# A nanobody against ribosomal protein L7/L12

The surface that this nanobody covers on Streptomyces ribosomal protein L7/L12 combines a helical patch of leucine and tyrosine side chains, a stretch of exposed backbone beside acidic residues, and a C-terminal tail bearing tryptophan, proline and leucine. In the starting design, CDR1 and CDR3 meet the helical patch, CDR2 pairs with the exposed backbone, and the tail lies across the framework and neighbouring loops.

Target sequence: MAEPVTYAVLICDDEPYAALLTQVGGRSLDVVRVVRRLTGLSLSYSKLLVSRAPVIVLDGLPRDMAEAAVSDLVAAGAEAEVRAGSWTGLPASGDSLG

Starting nanobody: EVQLVESGGGLVQTGGSLRLSCTASGSPIRNYNMGWYRQVPGTQYELVAGINILGFIRYEDSVKGRFTISRDNAKNTLYLQMNSLKPEDTGMYYCAGYYIGYLEWSWGQGTQVTVSS

Backbone model:
């Protein structure tokens, strides 16, 4: 499978969740590698994202995927938590655009 | 910073189809959460469809089953295929990108979609 479309989950109706990186910890390169794997961003963009902690690393996820992402970040030495999410940081239908 | 240019709008009859394109430059859209918004003048913008950097897609309820968002990272282009168009789909359609690490929005200029009875 060339891309992760093996699930109907790619079209999501579920309540969205986010993975929040709260603190990088002492193993920053390990955290950057996890973020790169989770997001697919380049190394340089992953470093930039991690440098903005506390920062939402992923948003708009099913709950189990947000939990798995947080687990991976913590295993790499970071502090992270699952949050109620939004559409990838985009306002929902009917909301003001900022 | 990414610059976004929409195209593909026009006048179409009820039941017709249009394909909107949003060509990006300056940065790869792969790095952005992307979406299509629409607005009838004097109303709030509404998110019609969005696709996050992992490829998770969400649609506004009134367009589910009729609209399909997609992206082509090689062409740096976001698409919105609009089928079974209704007069209430009339509005200005905007492509938007959000880079979550910088909390930064980029918007296109919009492309008009008009659906006649």
């Amino acid at each position: 499978m060339a891309e992760p479309v093996t699930y109907a989950v790619l079209i999501c109706d579920d309540e969205p969740y986010a993975a929040l990186l709260t603190q990088v910890g002492g193993r920053s390169l390990d955290v950057v590698r996890v973020v790169r794997r989770l997001t697919g961003l380049s190394l340089s963009y992953s470093k930039l994202l991690v440098s903005r902690a506390p920062v939402i690393v992923l948003d708009g996820l099913p709950r189990d995927m947000a939990e798995a992402a947080v687990s991976d970040l913590v295993a790499a030495g970071a502090e992270a938590e699952v949050r109620a999410g939004s559409w990838t940081g985009l306002p929902a239908s009917g909301d003001s655009l900022g | 910073e990414v610059q976004l240019v929409e195209s593909g709008g026009g006048l179409v009859q009820t039941g017709g189809s249009l394909r909107l394109s949003c060509t990006a430059s300056g940065s790869p859209i792969r790095n952005y959460n992307m979406g299509w918004y629409r607005q009838v003048p004097g109303t709030q913008y509404e998110l019609v469809a969005g696709i996050n950097i992992l490829g998770f897609i969400r649609y506004e309820d009134s367009v589910k089953g009729r609209f399909t968002i997609s992206r082509d990272n090689a062409k740096n282009t976001l698409y919105l295929q609009m089928n079974s168009l209704k007069p209430e789909d009339t509005g200005m359609y905007y492509c938007a990108g959000y880079y979550i690490g910088y909390l930064e929005w980029s918007w296109g200029q919009g492309t008009q979609v008009t659906v006649s009875s």

All structures and binding effects described here are computed predictions, and none has been measured. Residues are numbered sequentially along each chain, without an antibody numbering scheme, and belong to the binder unless marked as the target's. Each candidate is built from and compared with the reference, the best design up to that point.

## CDR3 and CDR2 across the binding site

Y99I+W105F makes a binder that is predicted to hold the target more tightly. In CDR3, Y99 only grazes target Y45, whereas I99 rests against it. W105 lies on target G89, L90 and P91, while the smaller F105 keeps the proline and reaches target L97. Both new side chains are nonpolar and plausibly fit these hydrophobic partners better, though their contributions cannot be separated. Both are carried forward.

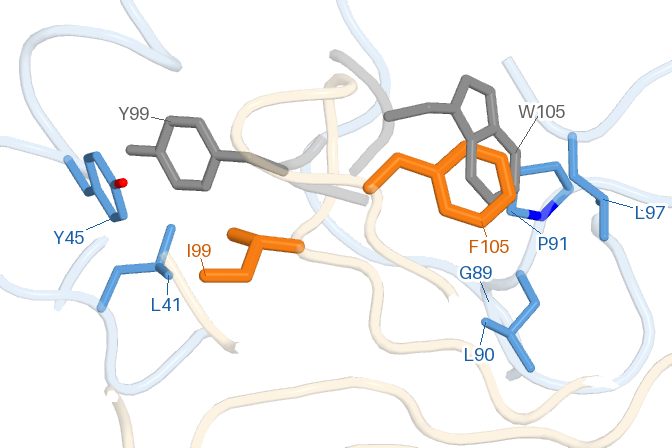
Y99I and W105F are shown near target Y45, L90, P91 and L97, with old side chains gray, new ones orange and target residues blue. Throughout, dashed lines are the polar contacts of just the one model drawn; a bond that most other predictions lack is treated as absent in the text.

As for F56Y+G101P, the binder ends up with better predicted binding. In CDR2, Y56 keeps the contacts with target L10 and P62 and trades target M65 for C12 and L61. G101 makes a backbone hydrogen bond to target R52; P101 instead leans on target Y45, to which Y102 gains a hydrogen bond. Proline may steady CDR3 while supplying a nonpolar face for the aromatic ring. This candidate becomes the reference.

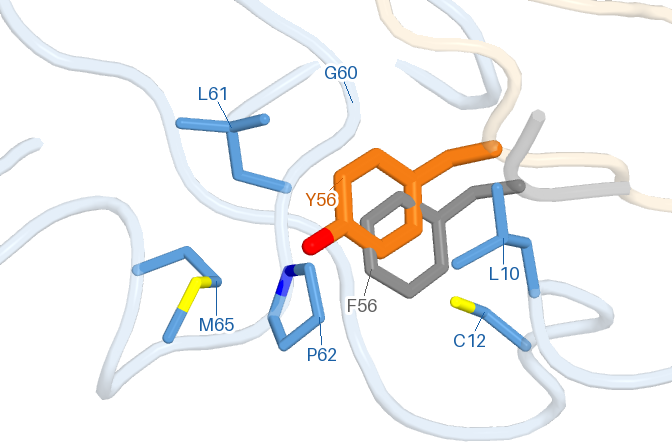
F56Y is shown among target L10, C12, L61, P62 and M65.

With I51L+R58K, predicted binding weakens sharply. I51 has little contact with the target, but R58 hydrogen bonds to the backbone of target C12 and D14 and lies against target P16, W87 and T88. The candidate cannot be placed reliably, so its contacts are unknown. Lysine keeps the charge but may be unable to replace arginine's flat, branched hydrogen-bonding group. Neither change is kept.

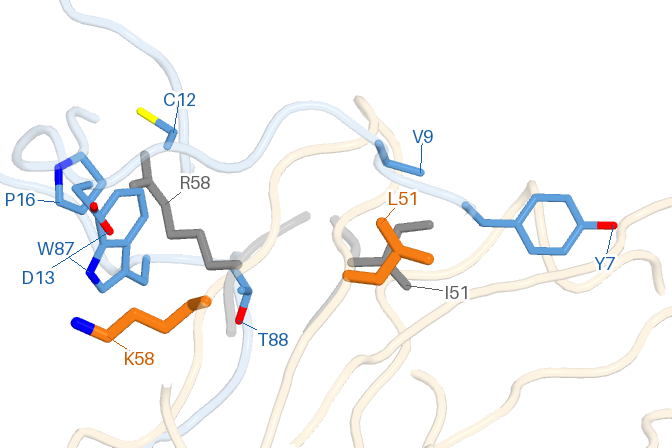
I51L and R58K are shown near target Y7, C12, P16, W87 and T88.

If L54V+I100V is engineered into the binder, the target is expected to find it a tighter partner. V54 touches target T39 and L58 just as leucine does, and V100 settles against target L49, which I100 only brushes. Elsewhere, I53 gains target L41 and R58 bonds to the backbone of target G60. Slightly smaller side chains may let the loops seat more closely. Both valines enter the reference.

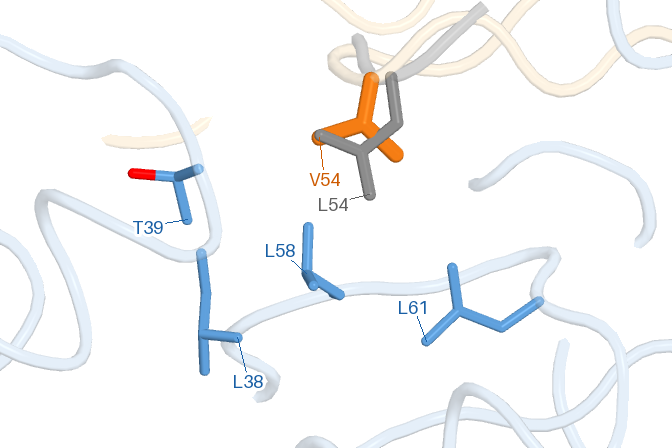
L54V is shown beside target L38, T39, L58 and L61.

## The loops around the helical patch

Y56F+P101G, which restores two starting residues, is predicted to make the binder hold the target far more loosely. F56 trades target L10 for M65. G101 gives up proline's seat on target L41 and Y45 and merely skims target L49, R52 and their neighbours. The reversal supports the value of Y56 and P101 as a pair without showing which matters more, and both stay.

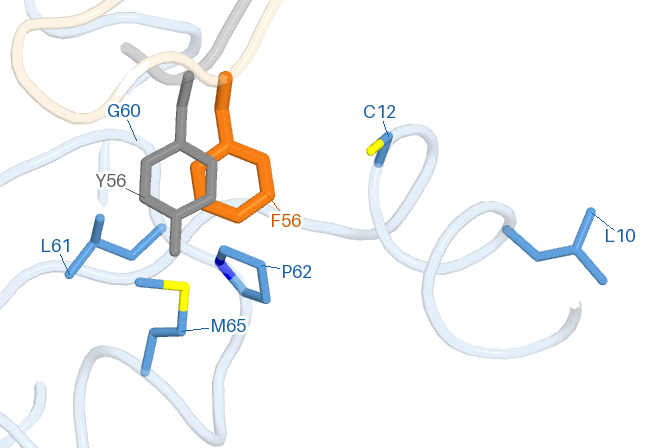
Y56F is shown among target L10, C12, P62 and M65.

As for I53Q+P101L, the binder ends up binding much worse in the prediction. Q53 replaces a nonpolar contact with target L41 by a hydrogen bond to the backbone of target T39. L101 also leaves target L41, spreading over target Y45, L48 and L49, while V100 loses target L49 and Y102 no longer rests on target Y45. Leucine may gain its contacts at its neighbours' expense. The reference stands.

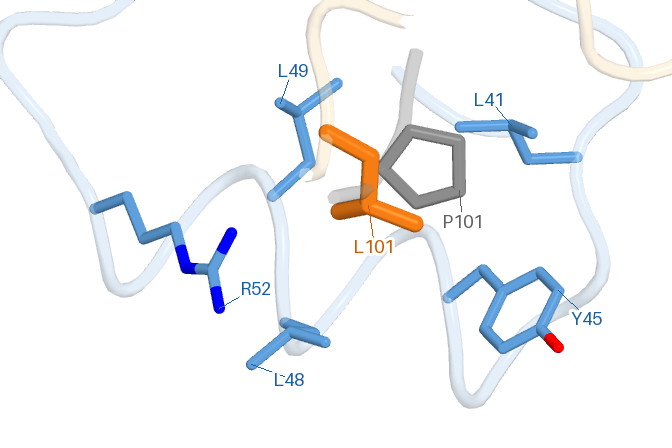
P101L is shown against target L41, Y45, L48, L49 and R52.

With N52G+Y102G, computed binding falls steeply, and the pair is dropped. In the reference, N52 hydrogen bonds to the backbone of target D59, while Y102 bonds to target Y45 and lies against both it and target L48. No dependable arrangement emerges for the candidate. Glycine removes both side chains and adds flexibility, so CDR2 and CDR3 may each lose an anchor.

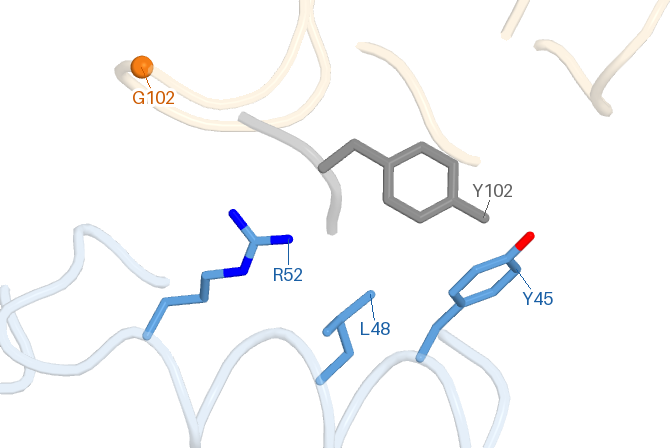
Y102G, laid onto the earlier design's pose, is shown near target Y45, L48 and R52.

If the binder carries N31Y+P101L, the target is expected to find it a much looser partner. Y31 in CDR1 meets target L41 and Y45, as asparagine already does, so the ring brings no new partner. L101 again reaches target L48 and L49, and V100 and Y102 suffer the same losses as before. That repetition casts suspicion on leucine, although it is not tested alone. Both changes are discarded.

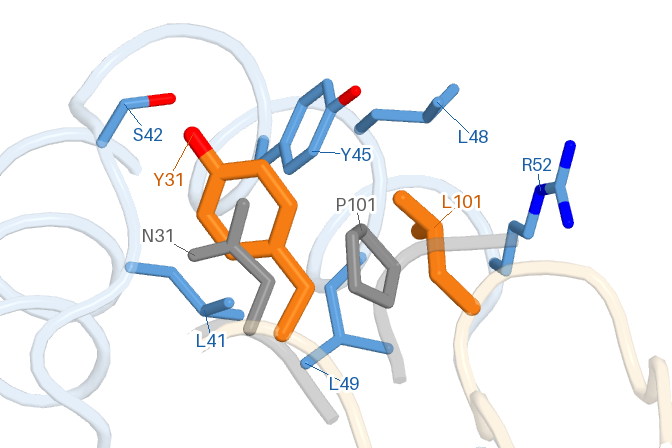
N31Y and P101L are shown around target L41, Y45, L48 and L49.

P101A+F105W gives a binder with a far weaker predicted grip, and is not kept. A101 loses target L41 and takes up the same partners as leucine, which suggests that proline's constrained ring matters more than size alone. W105 shifts from target L97 to L90, while framework Y37 loses target L97 and L47 loses target L90. The larger ring may disturb how the tail lies.

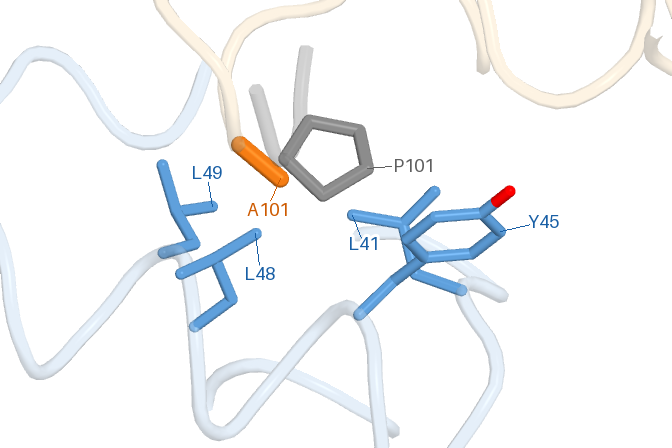
P101A is shown beside target L41, Y45, L48 and L49.

As for Y56F+E104P, the binder ends up with much poorer modelled binding. F56 keeps all of tyrosine's partners and adds target Y7, and position 104 makes no lasting contact in either form. Yet P101 comes away from target L41 and Y45. The added proline may reshape CDR3, though the missing hydroxyl at position 56 could also contribute. The reference is unchanged.

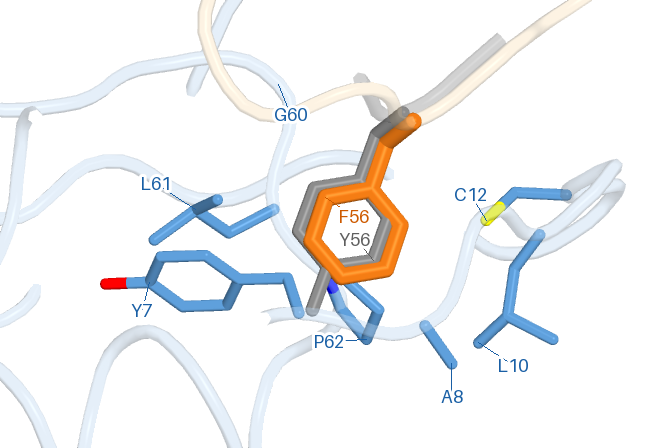
Y56F is shown near target Y7, L10, C12, L61 and P62.

## Along the target's C-terminal tail

With N33R+Y98R, predicted binding weakens greatly. N33 fits against target T88, G89 and L90, and Y98 sits at the fringe of the same segment. The modelled complex is too uncertain to assign new contacts. Two long, positively charged side chains are plausibly hard to accommodate beside this uncharged stretch, and neither is retained.

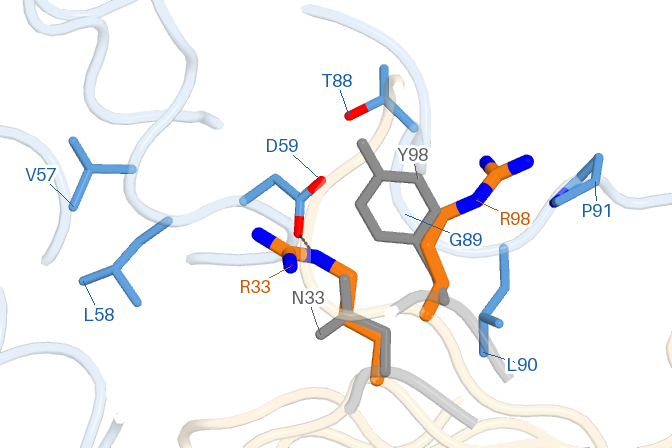
N33R and Y98R are shown near target D59, T88, G89 and L90.

If I53L+Y98T is introduced, the target is predicted to find the binder a far looser partner. L53 moves from target L41 to T39, and T98 makes firmer contact with target L90 than tyrosine does. Meanwhile, V54 loses target T39 and L58, and N33 loses target T88. Altered branching at position 53 may displace the adjacent valine even though hydrophobicity is preserved. The candidate is set aside.

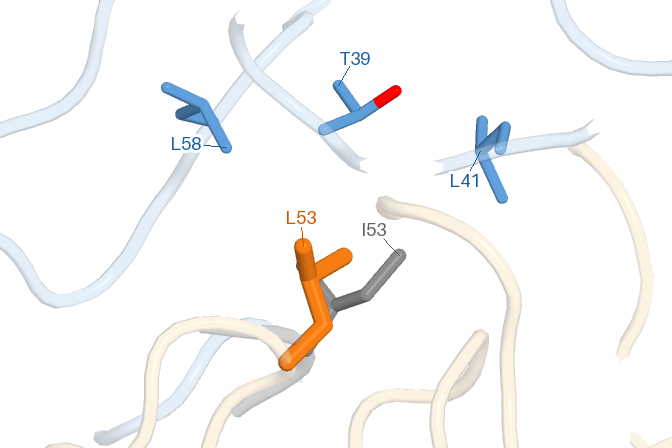
I53L is shown beside target T39, L41 and L58.

I51V+F105Y yields a binder expected to hold the target about as well as the reference. V51, like isoleucine, only grazes target T88. Y105 keeps target P91 and exchanges target L97 for L90. Tryptophan makes the same exchange, so that shift alone is unlikely to explain the result of P101A+F105W. With no clear gain, the reference keeps I51 and F105.

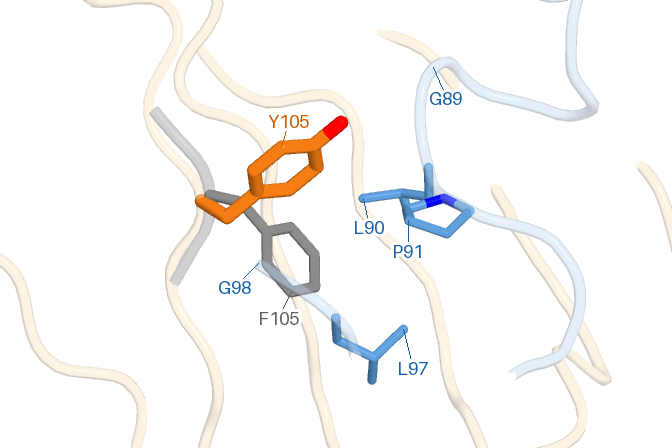
F105Y is shown along target L90, P91 and L97.

## CDR2 between the exposed backbone and the tail

As for R58F+V100Y, the binder ends up far worse in predicted affinity. In the reference, R58 forms a salt bridge with target D14 and hydrogen bonds to the backbone of target D14, G60 and W87, while V100 touches target L49. The candidate has no trustworthy placement. Phenylalanine cannot supply those polar interactions, and tyrosine may crowd the valine's site. Neither is adopted.

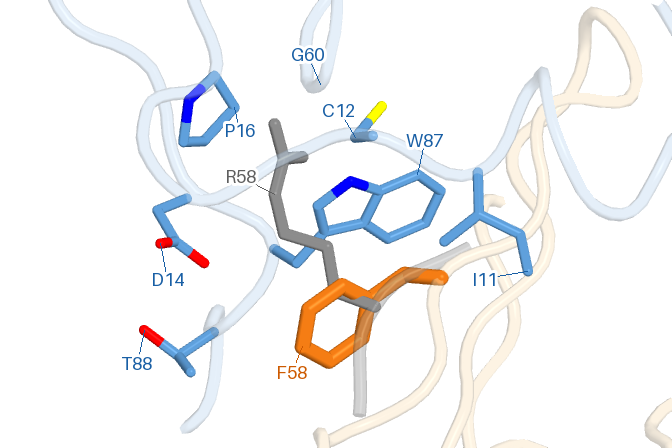
R58F is shown among target C12, D14, P16, G60 and W87.

With G50R+I53L, modelled binding drops markedly. G50 makes only glancing contact with the tail, whereas R50 presses on target W87 and L90. L53 here retains isoleucine's contact with target L41. Because L47 loses target W87 and N33 loses target T88 and G89, arginine may be occupying room that the tail needs. The reference stays as it is.

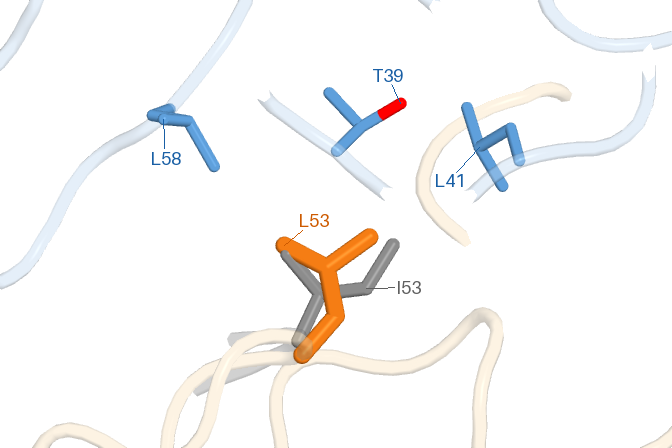
I53L is shown with target T39, L41 and L58.

If G35F+Y56V is built in, the target is expected to find the binder a much weaker partner. G35 scarcely reaches target L90, while F35 meets target W87. V56 keeps most of tyrosine's partners but trades target L61 for M65. N33 loses its hold on target T88, G89 and L90, which suggests again that filling a glycine site shifts the tail. Losing the ring at position 56 may also cost, and both changes are dropped.

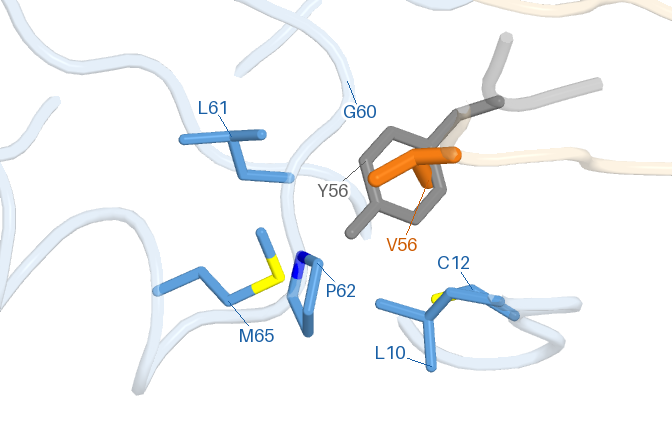
Y56V is shown among target L10, C12, L61, P62 and M65.

N52I+L103V is predicted to leave the binder far more loosely attached, and is not carried forward. N52 bonds to the backbone of target D59 and touches target T88, while L103 rests on target R52 and V55. The new contacts cannot be read with confidence. Isoleucine, like glycine earlier, lacks asparagine's amide, which points to a need for that hydrogen bond, although shortening L103 could share the blame.

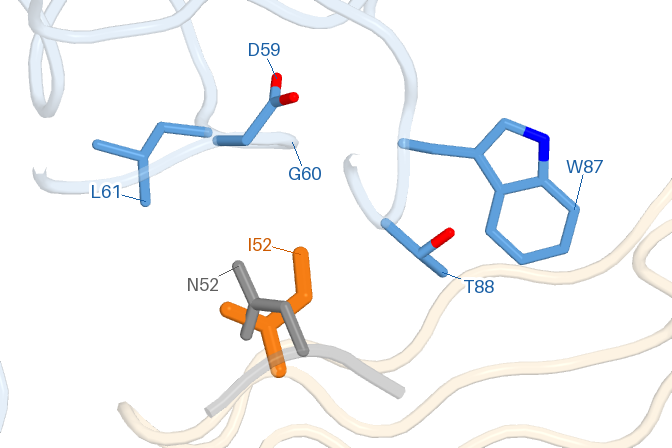
N52I is shown near target D59, G60, W87 and T88.

As for G50S+G55I, the binder ends up with much worse computed binding, and the reference is retained. S50 adds a hydrogen bond to target T88, and I55, like glycine, only skims the area around target L10. N33 loses target G89 and L90, and R58 loses target T88. Even serine may be enough to nudge the tail, or isoleucine may strain a CDR2 turn that suits glycine.

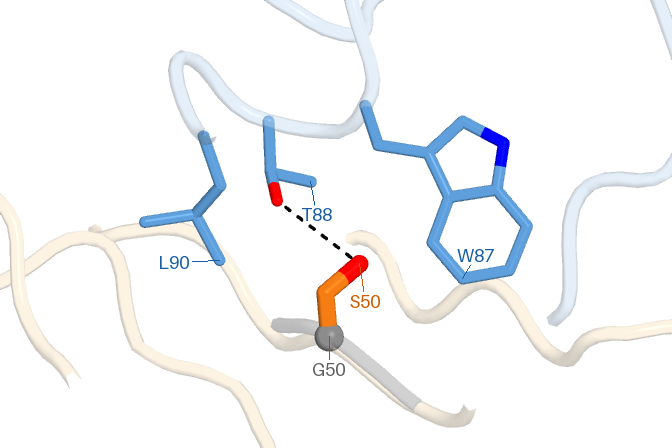
G50S is shown beside target W87, T88 and L90.

## The interface as a whole

The best design overall is the reference established by L54V+I100V, which carries L54V+F56Y+Y99I+I100V+G101P+W105F relative to the start. It is predicted to bind far better than the starting nanobody, and its interface is modelled with confidence.

Final nanobody: EVQLVESGGGLVQTGGSLRLSCTASGSPIRNYNMGWYRQVPGTQYELVAGINIVGYIRYEDSVKGRFTISRDNAKNTLYLQMNSLKPEDTGMYYCAGYIVPYLEFSWGQGTQVTVSS

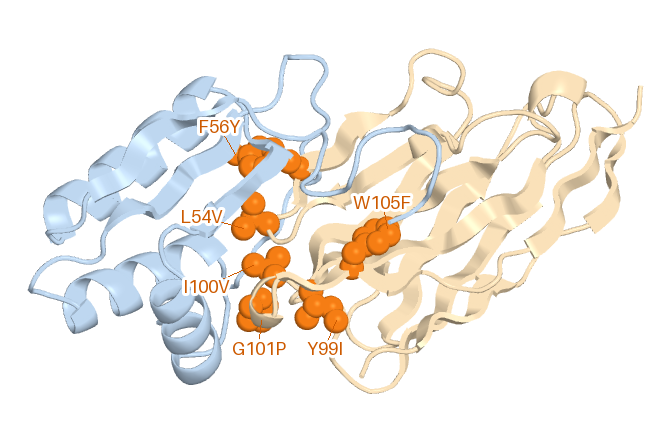
The final complex is shown with the target pale blue, the binder pale orange and the side chains that differ from the start as orange spheres.

Because the changes come in pairs, preferences at single positions remain inferences. Along the target's exposed backbone, the predictions favor a CDR2 with well-placed polar groups: I57 pairing its backbone with target L10 and C12, an asparagine at 52 bonding to target D59, and an arginine at 58 linking target D14 to the tail. Tyrosine at 56 covers the adjoining nonpolar surface.

On the helical patch, they favor compact hydrophobic residues, with I53 and V54 in CDR2 and I99, V100 and P101 in CDR3, followed by Y102, which offers target Y45 both a ring and a hydrogen bond. The tail is held by N33, by framework Y37, Y45, L47 and W107, and by an aromatic ring at 105, where phenylalanine serves and tyrosine appears tolerated.

The predictions disfavor designs that replace N52, R58 or P101, alter I53 or Y56, fill the glycine sites at 35, 50 and 55, put proline at 104, or crowd the tail with further arginines. They favor modest adjustments of shape that preserve the neighbouring anchors over new contacts made at those anchors' expense.